The target is Pyrroline-5-carboxylate reductase catalytic N-terminal domain-containing protein.

Target sequence: MKIGIIGAGNIGGNLTRRLAALGHDVSVANSRGPETLTELAEETGATPVRAEDAARGAEIVVVTVP

Starting binder sequence: MRYKYEIWVAFDGETLFLADNLDDLEEPDAETIKNNSKKAYEFAKKYYPEAVKKDAIRLFVSKNVSKEDIEELIDIALEVLREELENQ

Here is the predicted structure of the unmutated complex.
Amino acid sequence: MKIGIIGAGNIGGNLTRRLAALGHDVSVANSRGPETLTELAEETGATPVRAEDAARGAEIVVVTVP
Amino acid sequence: MRYKYEIWVAFDGETLFLADNLDDLEEPDAETIKNNSKKAYEFAKKYYPEAVKKDAIRLFVSKNVSKEDIEELIDIALEVLREELENQ
Repeated sequence: MKIGIIGAGNIGGNLTRRLAALGHDVSVANSRGPETLTELAEETGATPVRAEDAARGAEIVVVTVP
Repeated sequence: MRYKYEIWVAFDGETLFLADNLDDLEEPDAETIKNNSKKAYEFAKKYYPEAVKKDAIRLFVSKNVSKEDIEELIDIALEVLREELENQ
């Protein structure tokens, strides 16, 4: 599935790792910008995106920010 | 893409709380996602006030997602929330 994740703290990062490991097409965003997510992206294969782009084409959007 | 509903998933260490908004949704931009999350939060606050004090995972689900995929996502969300509580 195409999954967009908004929030990359402890919860969002854990979701990104699990969902990418299952083979989903994961885009991940936070409030700081995709350049702050390079390490998570390299670890998982998830695509870092801007928050405004996280829902683009996604069958599911996950929101983990308060 | 149009989302059929939002599922709000919370866990207090003992009980899994699920709240949803089953209304058909317009294709979401950021404001639409925020407004639908607010509705689910207000519902959970009214009926499950202790759950809203915990971290939550909100799932916006399109109409083409299978029941089995939704159930798997809820299970993964619970595992993540459980791990977060254990690490506190």

All structures and binding effects described here are computed predictions, not measurements.

The starting binder is our first reference. Its M1 rests on the target's A58 and E59, Y3 hydrogen-bonds to target A58 and touches V61, and D69 meets target M1. How does the M1N, Y3N, D69Y variant compare? It is predicted to bind far more weakly. No reliable pose emerges, so we cannot trace the loss to any one substitution.

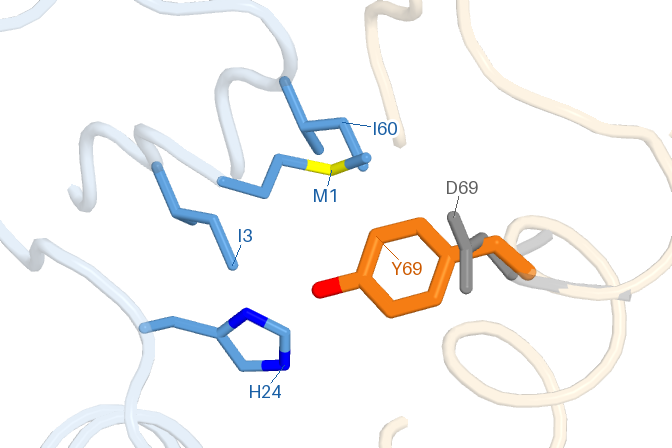
D69Y near target M1 and I60, with the old side chain gray, the new one orange and target residues blue. These views use one predicted model apiece and draw its polar contacts as dashes; the text follows the consensus of the predictions, so the two can differ.

Binder K34 has no lasting target contact, while R58 pairs backbones with the target's V63, packs against it and hydrogen-bonds to target V65. Any benefit from K34I with R58N? Yes, a predicted benefit, and this becomes the reference. I34 reaches target I6, and N58 keeps only the backbone pairing. Binder S37 now touches target V63, while binder Y41 packs on target V65 and binder A56 pairs with its backbone. Shedding two long, charged side chains may let the binder settle against this nonpolar strand.

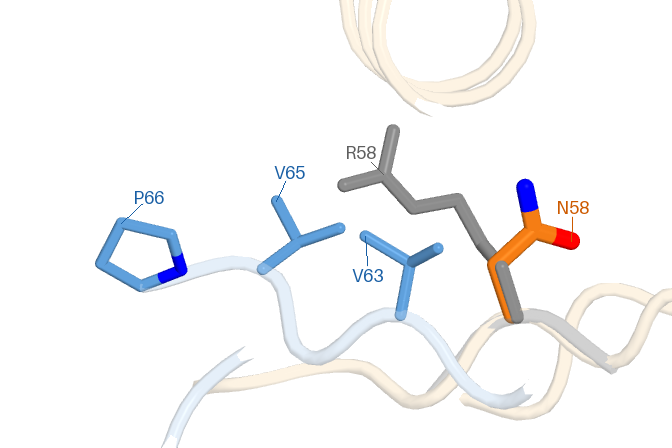
R58N beside target V63, V65 and P66.

Binder M1 lies on the target's A58 and E59, and L73 on target I60. Is binding better with M1R and L73W? No, it is predicted to be far worse. The model finds no dependable pose; tryptophan may be too bulky here, though the arginine could also be responsible.

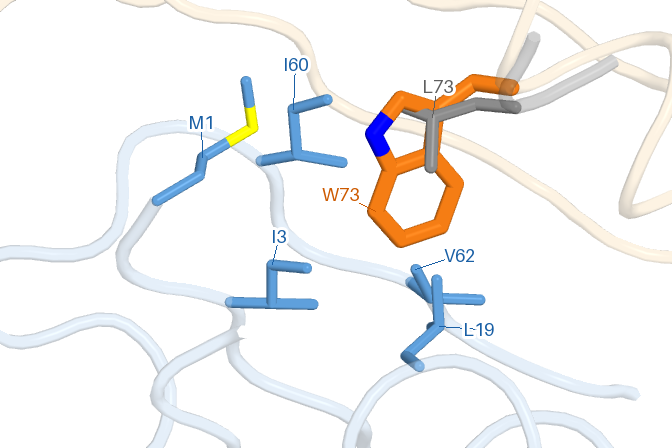
L73W among target M1, L19, I60 and V62.

Binder S62 pairs backbones with the target's E59, makes a further hydrogen bond to that backbone and packs against the residue. Binder E72 grazes target L22. How does the S62Y, E72F variant fare? Its predicted binding is much weaker. Y62 reaches target V61 but loses the extra bond, and F72 finds no steady partner. Binder M1 and Y3 lose their hold on target A58, suggesting that the ring disturbs this end of the interface.

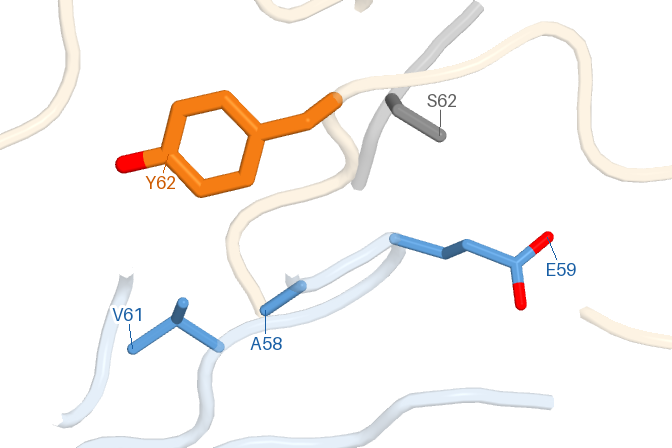
S62Y beside target A58, E59 and V61.

Alongside S62 on the target's E59, binder I76 packs on target R18 and L19, and L81 brushes target I11. Anything to gain from S62T, I76M and L81N? No, together they are a large predicted liability. T62 keeps serine's contacts, M76 adds target L15 and N81 still brushes I11, but binder I57 and V80 lose L15. Methionine may displace its neighbours, or asparagine may weaken the binder's own helix.

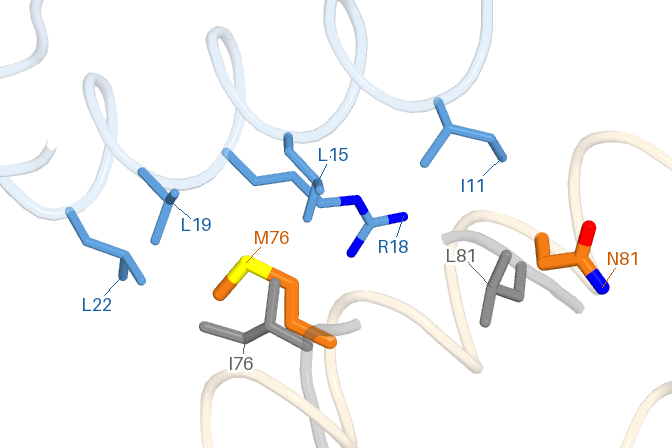
I76M and L81N with target I11, L15, R18 and L19.

In the binder's pairing strand, L59 packs on the target's V62, while F60 pairs with target V61 and covers V63. Do L59Q and F60V improve binding? No, the prediction is far worse, with no trustworthy pose. A polar amide and a smaller side chain probably leave these valines poorly covered.

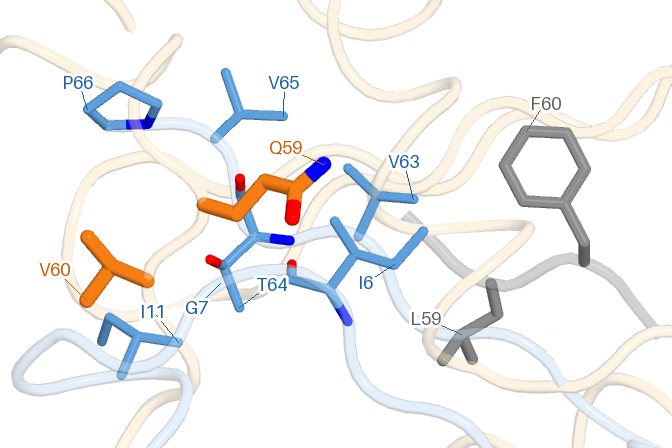
F60V and L59Q, laid onto the earlier design's pose, near target I6, V63 and V65.

Binder A56 pairs backbones with the target's V65, and I57 sits on target I11 and L15. How does the A56V, I57L variant compare? It is expected to bind much more weakly. Yet the local contacts survive, L57 adds target T64, and only binder M1's distant touch on target A58 goes. The contacts do not explain a drop this large.

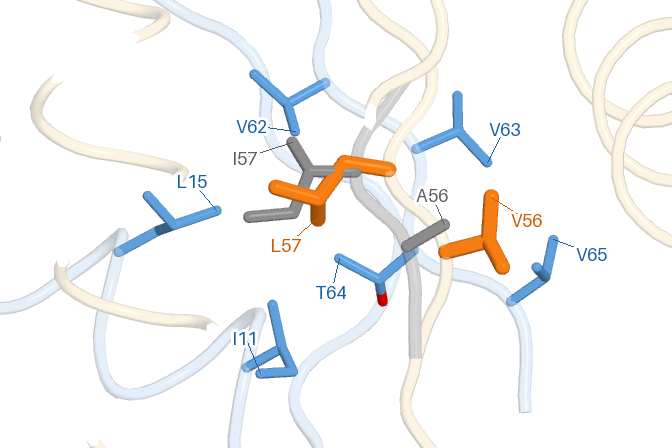
A56V and I57L near target I11, L15, T64 and V65.

Binder F60 covers the target's V63, while E83 hydrogen-bonds to target N14 and forms a salt bridge with R18. Any benefit from F60L with E83R? None; they are a predicted liability. L60 keeps the backbone pairing but packs on target V61 instead of V63. R83 gives up both polar links and puts a positive charge beside target R18, a likely source of repulsion.

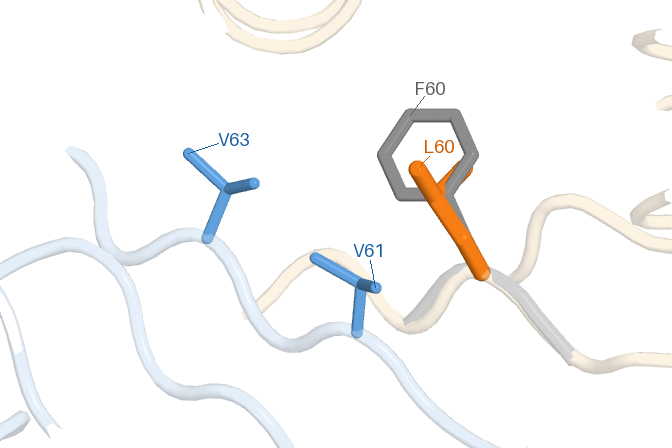
F60L beside target V61 and V63.

Binder I33 touches the target's V61, K53 has no steady partner, and E84 packs on target N10 and I11 while hydrogen-bonding to N14. Is binding better with I33L, K53E and E84H? Yes, it is predicted to be better, and all three pass into the new reference. L33 keeps V61, and E53 stays out of contact. H84 retains the packing and hydrogen-bonds to N10 instead. A ring may suit this spot, but the round does not isolate its contribution.

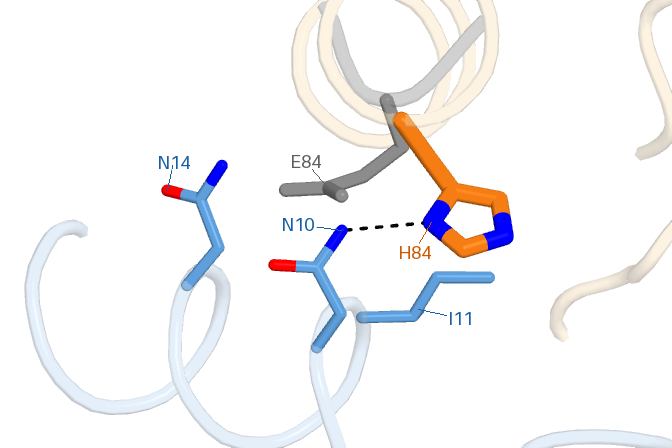
E84H beside target N10, I11 and N14.

Binder P28 makes no lasting contact, N58 pairs with the target's V63, and H84 bonds to target N10. How does the P28F, N58F, H84Y variant bind? Far more weakly, by prediction. F28 finds no partner, F58 adds packing on target V65, and Y84 keeps its packing without the hydrogen bond. Bulk at 58 or the loss of a loop-stiffening proline could be the cost.

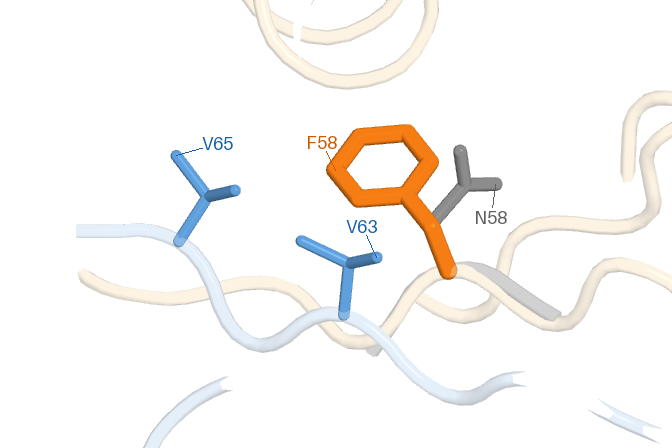
N58F beside target V63 and V65.

Binder D55 lies against the target's I11 and P66, and H84 against target N10 and I11. Do D55E and H84F bring any benefit? No predicted benefit, and no real harm; the reference stays. E55 loses P66, and F84 keeps its packing but cannot hydrogen-bond to N10. That bond therefore seems dispensable, and its loss is unlikely to explain the previous round.

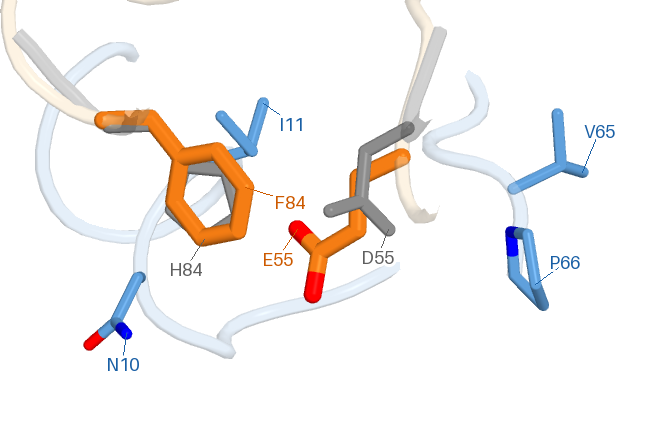
D55E and H84F near target N10, I11 and P66.

Binder S62 holds the backbone of the target's E59, and E83 engages target N14 and R18. Does binding improve with S62K and E83Q? No, it is computed to be far worse. K62 loses serine's extra hydrogen bond and forms no salt bridge with E59, from which binder M1 also slips. Q83 hydrogen-bonds to both its partners but lacks the charge. Each end of the interface plausibly pays a price.

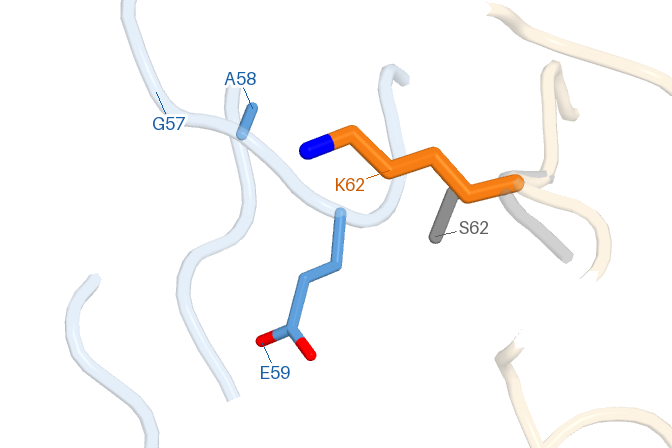
S62K beside target G57, A58 and E59.

Binder A30 skims the target's I6, A51 and E52, F60 covers target V61 and V63, and E83 holds target N14 and R18. How does the A30P, F60R, E83A variant compare? Its modelled binding is much weaker. P30 has no steady contact, R60 keeps only the backbone pairing, and A83 scarcely reaches N14. Losing both nonpolar cover and the salt bridge probably contributes.

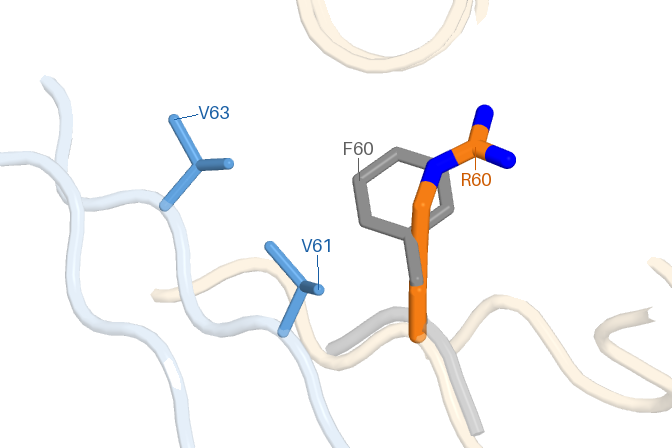
F60R beside target V61 and V63.

Binder S37 touches the target's V63, S62 bonds to target E59, and E83 pairs with target R18. Any benefit from S37E, S62N and E83P? None; the predicted penalty is large, and no convincing pose remains. A charge beside valine and a proline within a helix are both plausible causes.

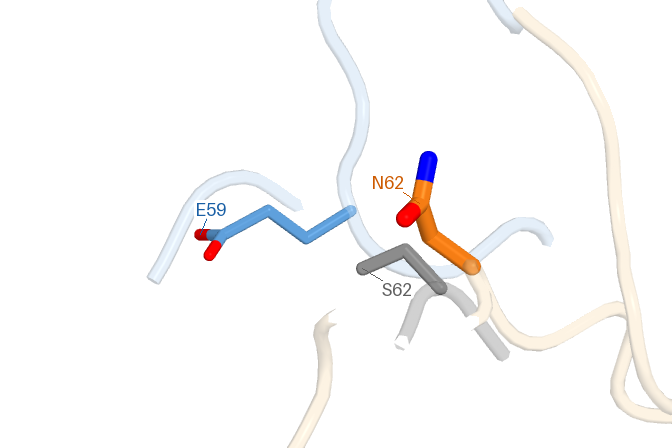
S62N beside target E59.

Binder I57 and V80 both pack on the target's I11 and L15, with V80 also meeting target N14. Is binding better with I57T and V80I? No, it is predicted to be far worse. T57 only brushes its neighbours, I80 extends to target R18, and binder E83 loses its bond to N14. The smaller, polar threonine likely underfills this patch, and extra bulk at 80 does not compensate.

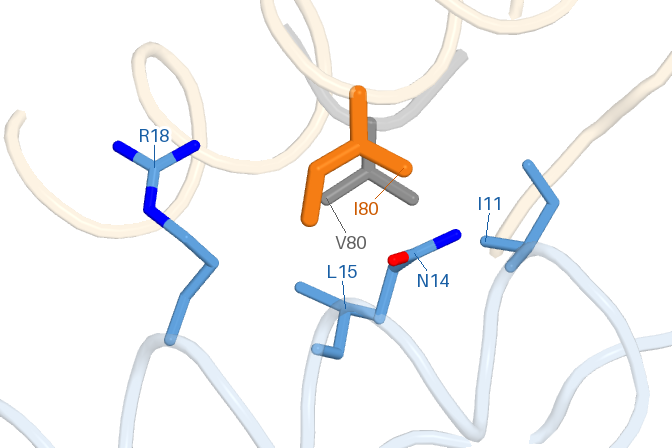
V80I among target I11, N14, L15 and R18.

Binder S37 and F60 share the target's V63, and F60 also covers target V61. How does the S37Y, F60N variant fare? It is expected to bind far more weakly. Y37 adds packing and a hydrogen bond at target V65, and N60 adds a bond to the backbone of V61. But N60 leaves V63, and binder A56 loses its pairing with target V65. The new bonds apparently cannot replace that packing and pairing.

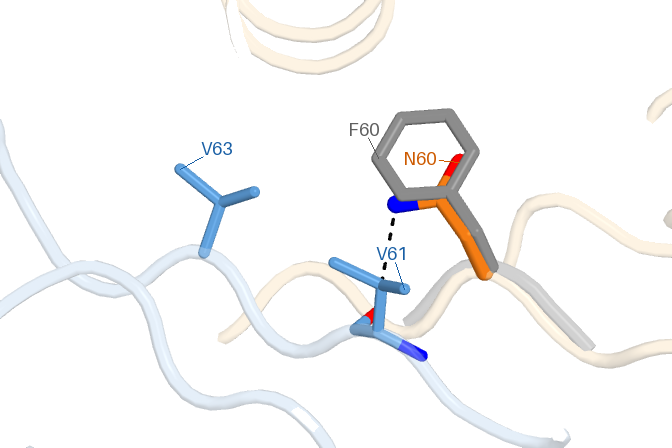
F60N beside target V61 and V63.

Binder L33 rests on the target's V61, and I76 on target R18. Anything to gain from L33K with I76V? No, they carry a large predicted cost. K33 adds target A55 and V76 adds target L19, while binder Y3 loses its hydrogen bond to A55. Placing lysine's charge against nonpolar residues may outweigh the added contacts.

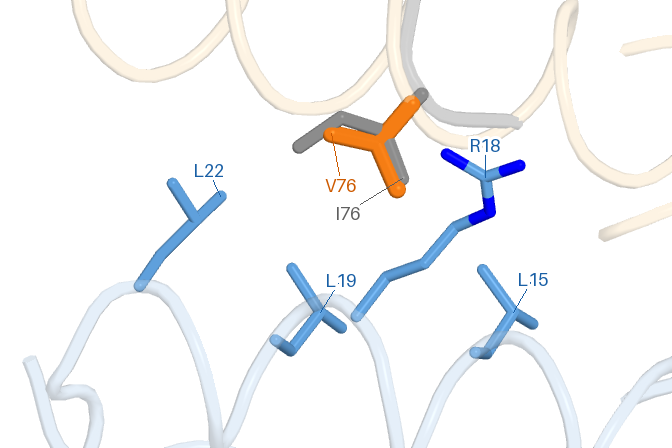
I76V near target L15, R18, L19 and L22.

Binder L59 packs on the target's V62, D69 meets target M1, and E72 grazes target L22. Do L59A, D69N and E72V improve binding? No, the prediction is far worse. A59 hardly reaches V62, N69 keeps its contact, and V72 has no steady one. Binder M1 and A56 also lose their partners at opposite ends of the target strand, so a gap left by leucine may loosen the whole pairing.

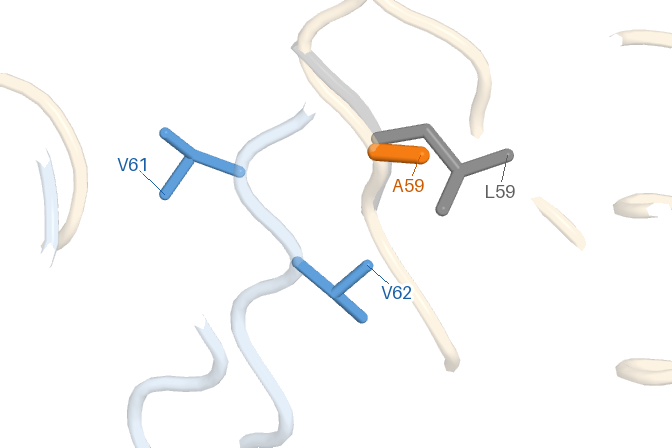
L59A beside target V61 and V62.

The best design comes from the ninth round and carries I33L, K34I, K53E, R58N and E84H. It has a confidently modelled interface and is predicted to bind far better than the start.

Final binder sequence: MRYKYEIWVAFDGETLFLADNLDDLEEPDAETLINNSKKAYEFAKKYYPEAVEKDAINLFVSKNVSKEDIEELIDIALEVLREHLENQ

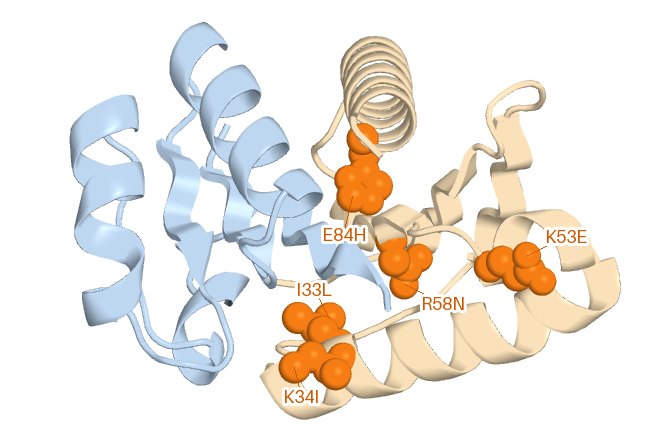
The final complex, with the target pale blue, the binder pale orange and the side chains that differ from the start as orange spheres.

What does this target want? Most substitutions were tested in company, so the lessons are inferences. The predictions favor a binder strand whose positions 56, 58, 60 and 62 pair backbones with the target's V65, V63, V61 and E59. Along it they favor isoleucine at 57 against target I11 and L15, leucine at 59 against V62, and phenylalanine at 60 over V61 and V63. Compact residues appear to suit the rest: alanine at 56, asparagine at 58 and serine at 62.

Around that strand, the predictions favor nonpolar side chains at binder positions 33, 34, 73, 76 and 80, with M1 and Y3 holding the target near A58. Glutamate at 83 complements target R18 and N14, and either histidine or phenylalanine at 84 can cover target N10 and I11. They disfavor charged or polar replacements in the nonpolar patches, smaller side chains at 57, 59 and 60, and a positive charge facing target R18. Above all, they favor preserving the strand pairing and the packing around it, since a newly added contact often accompanies weaker predicted binding.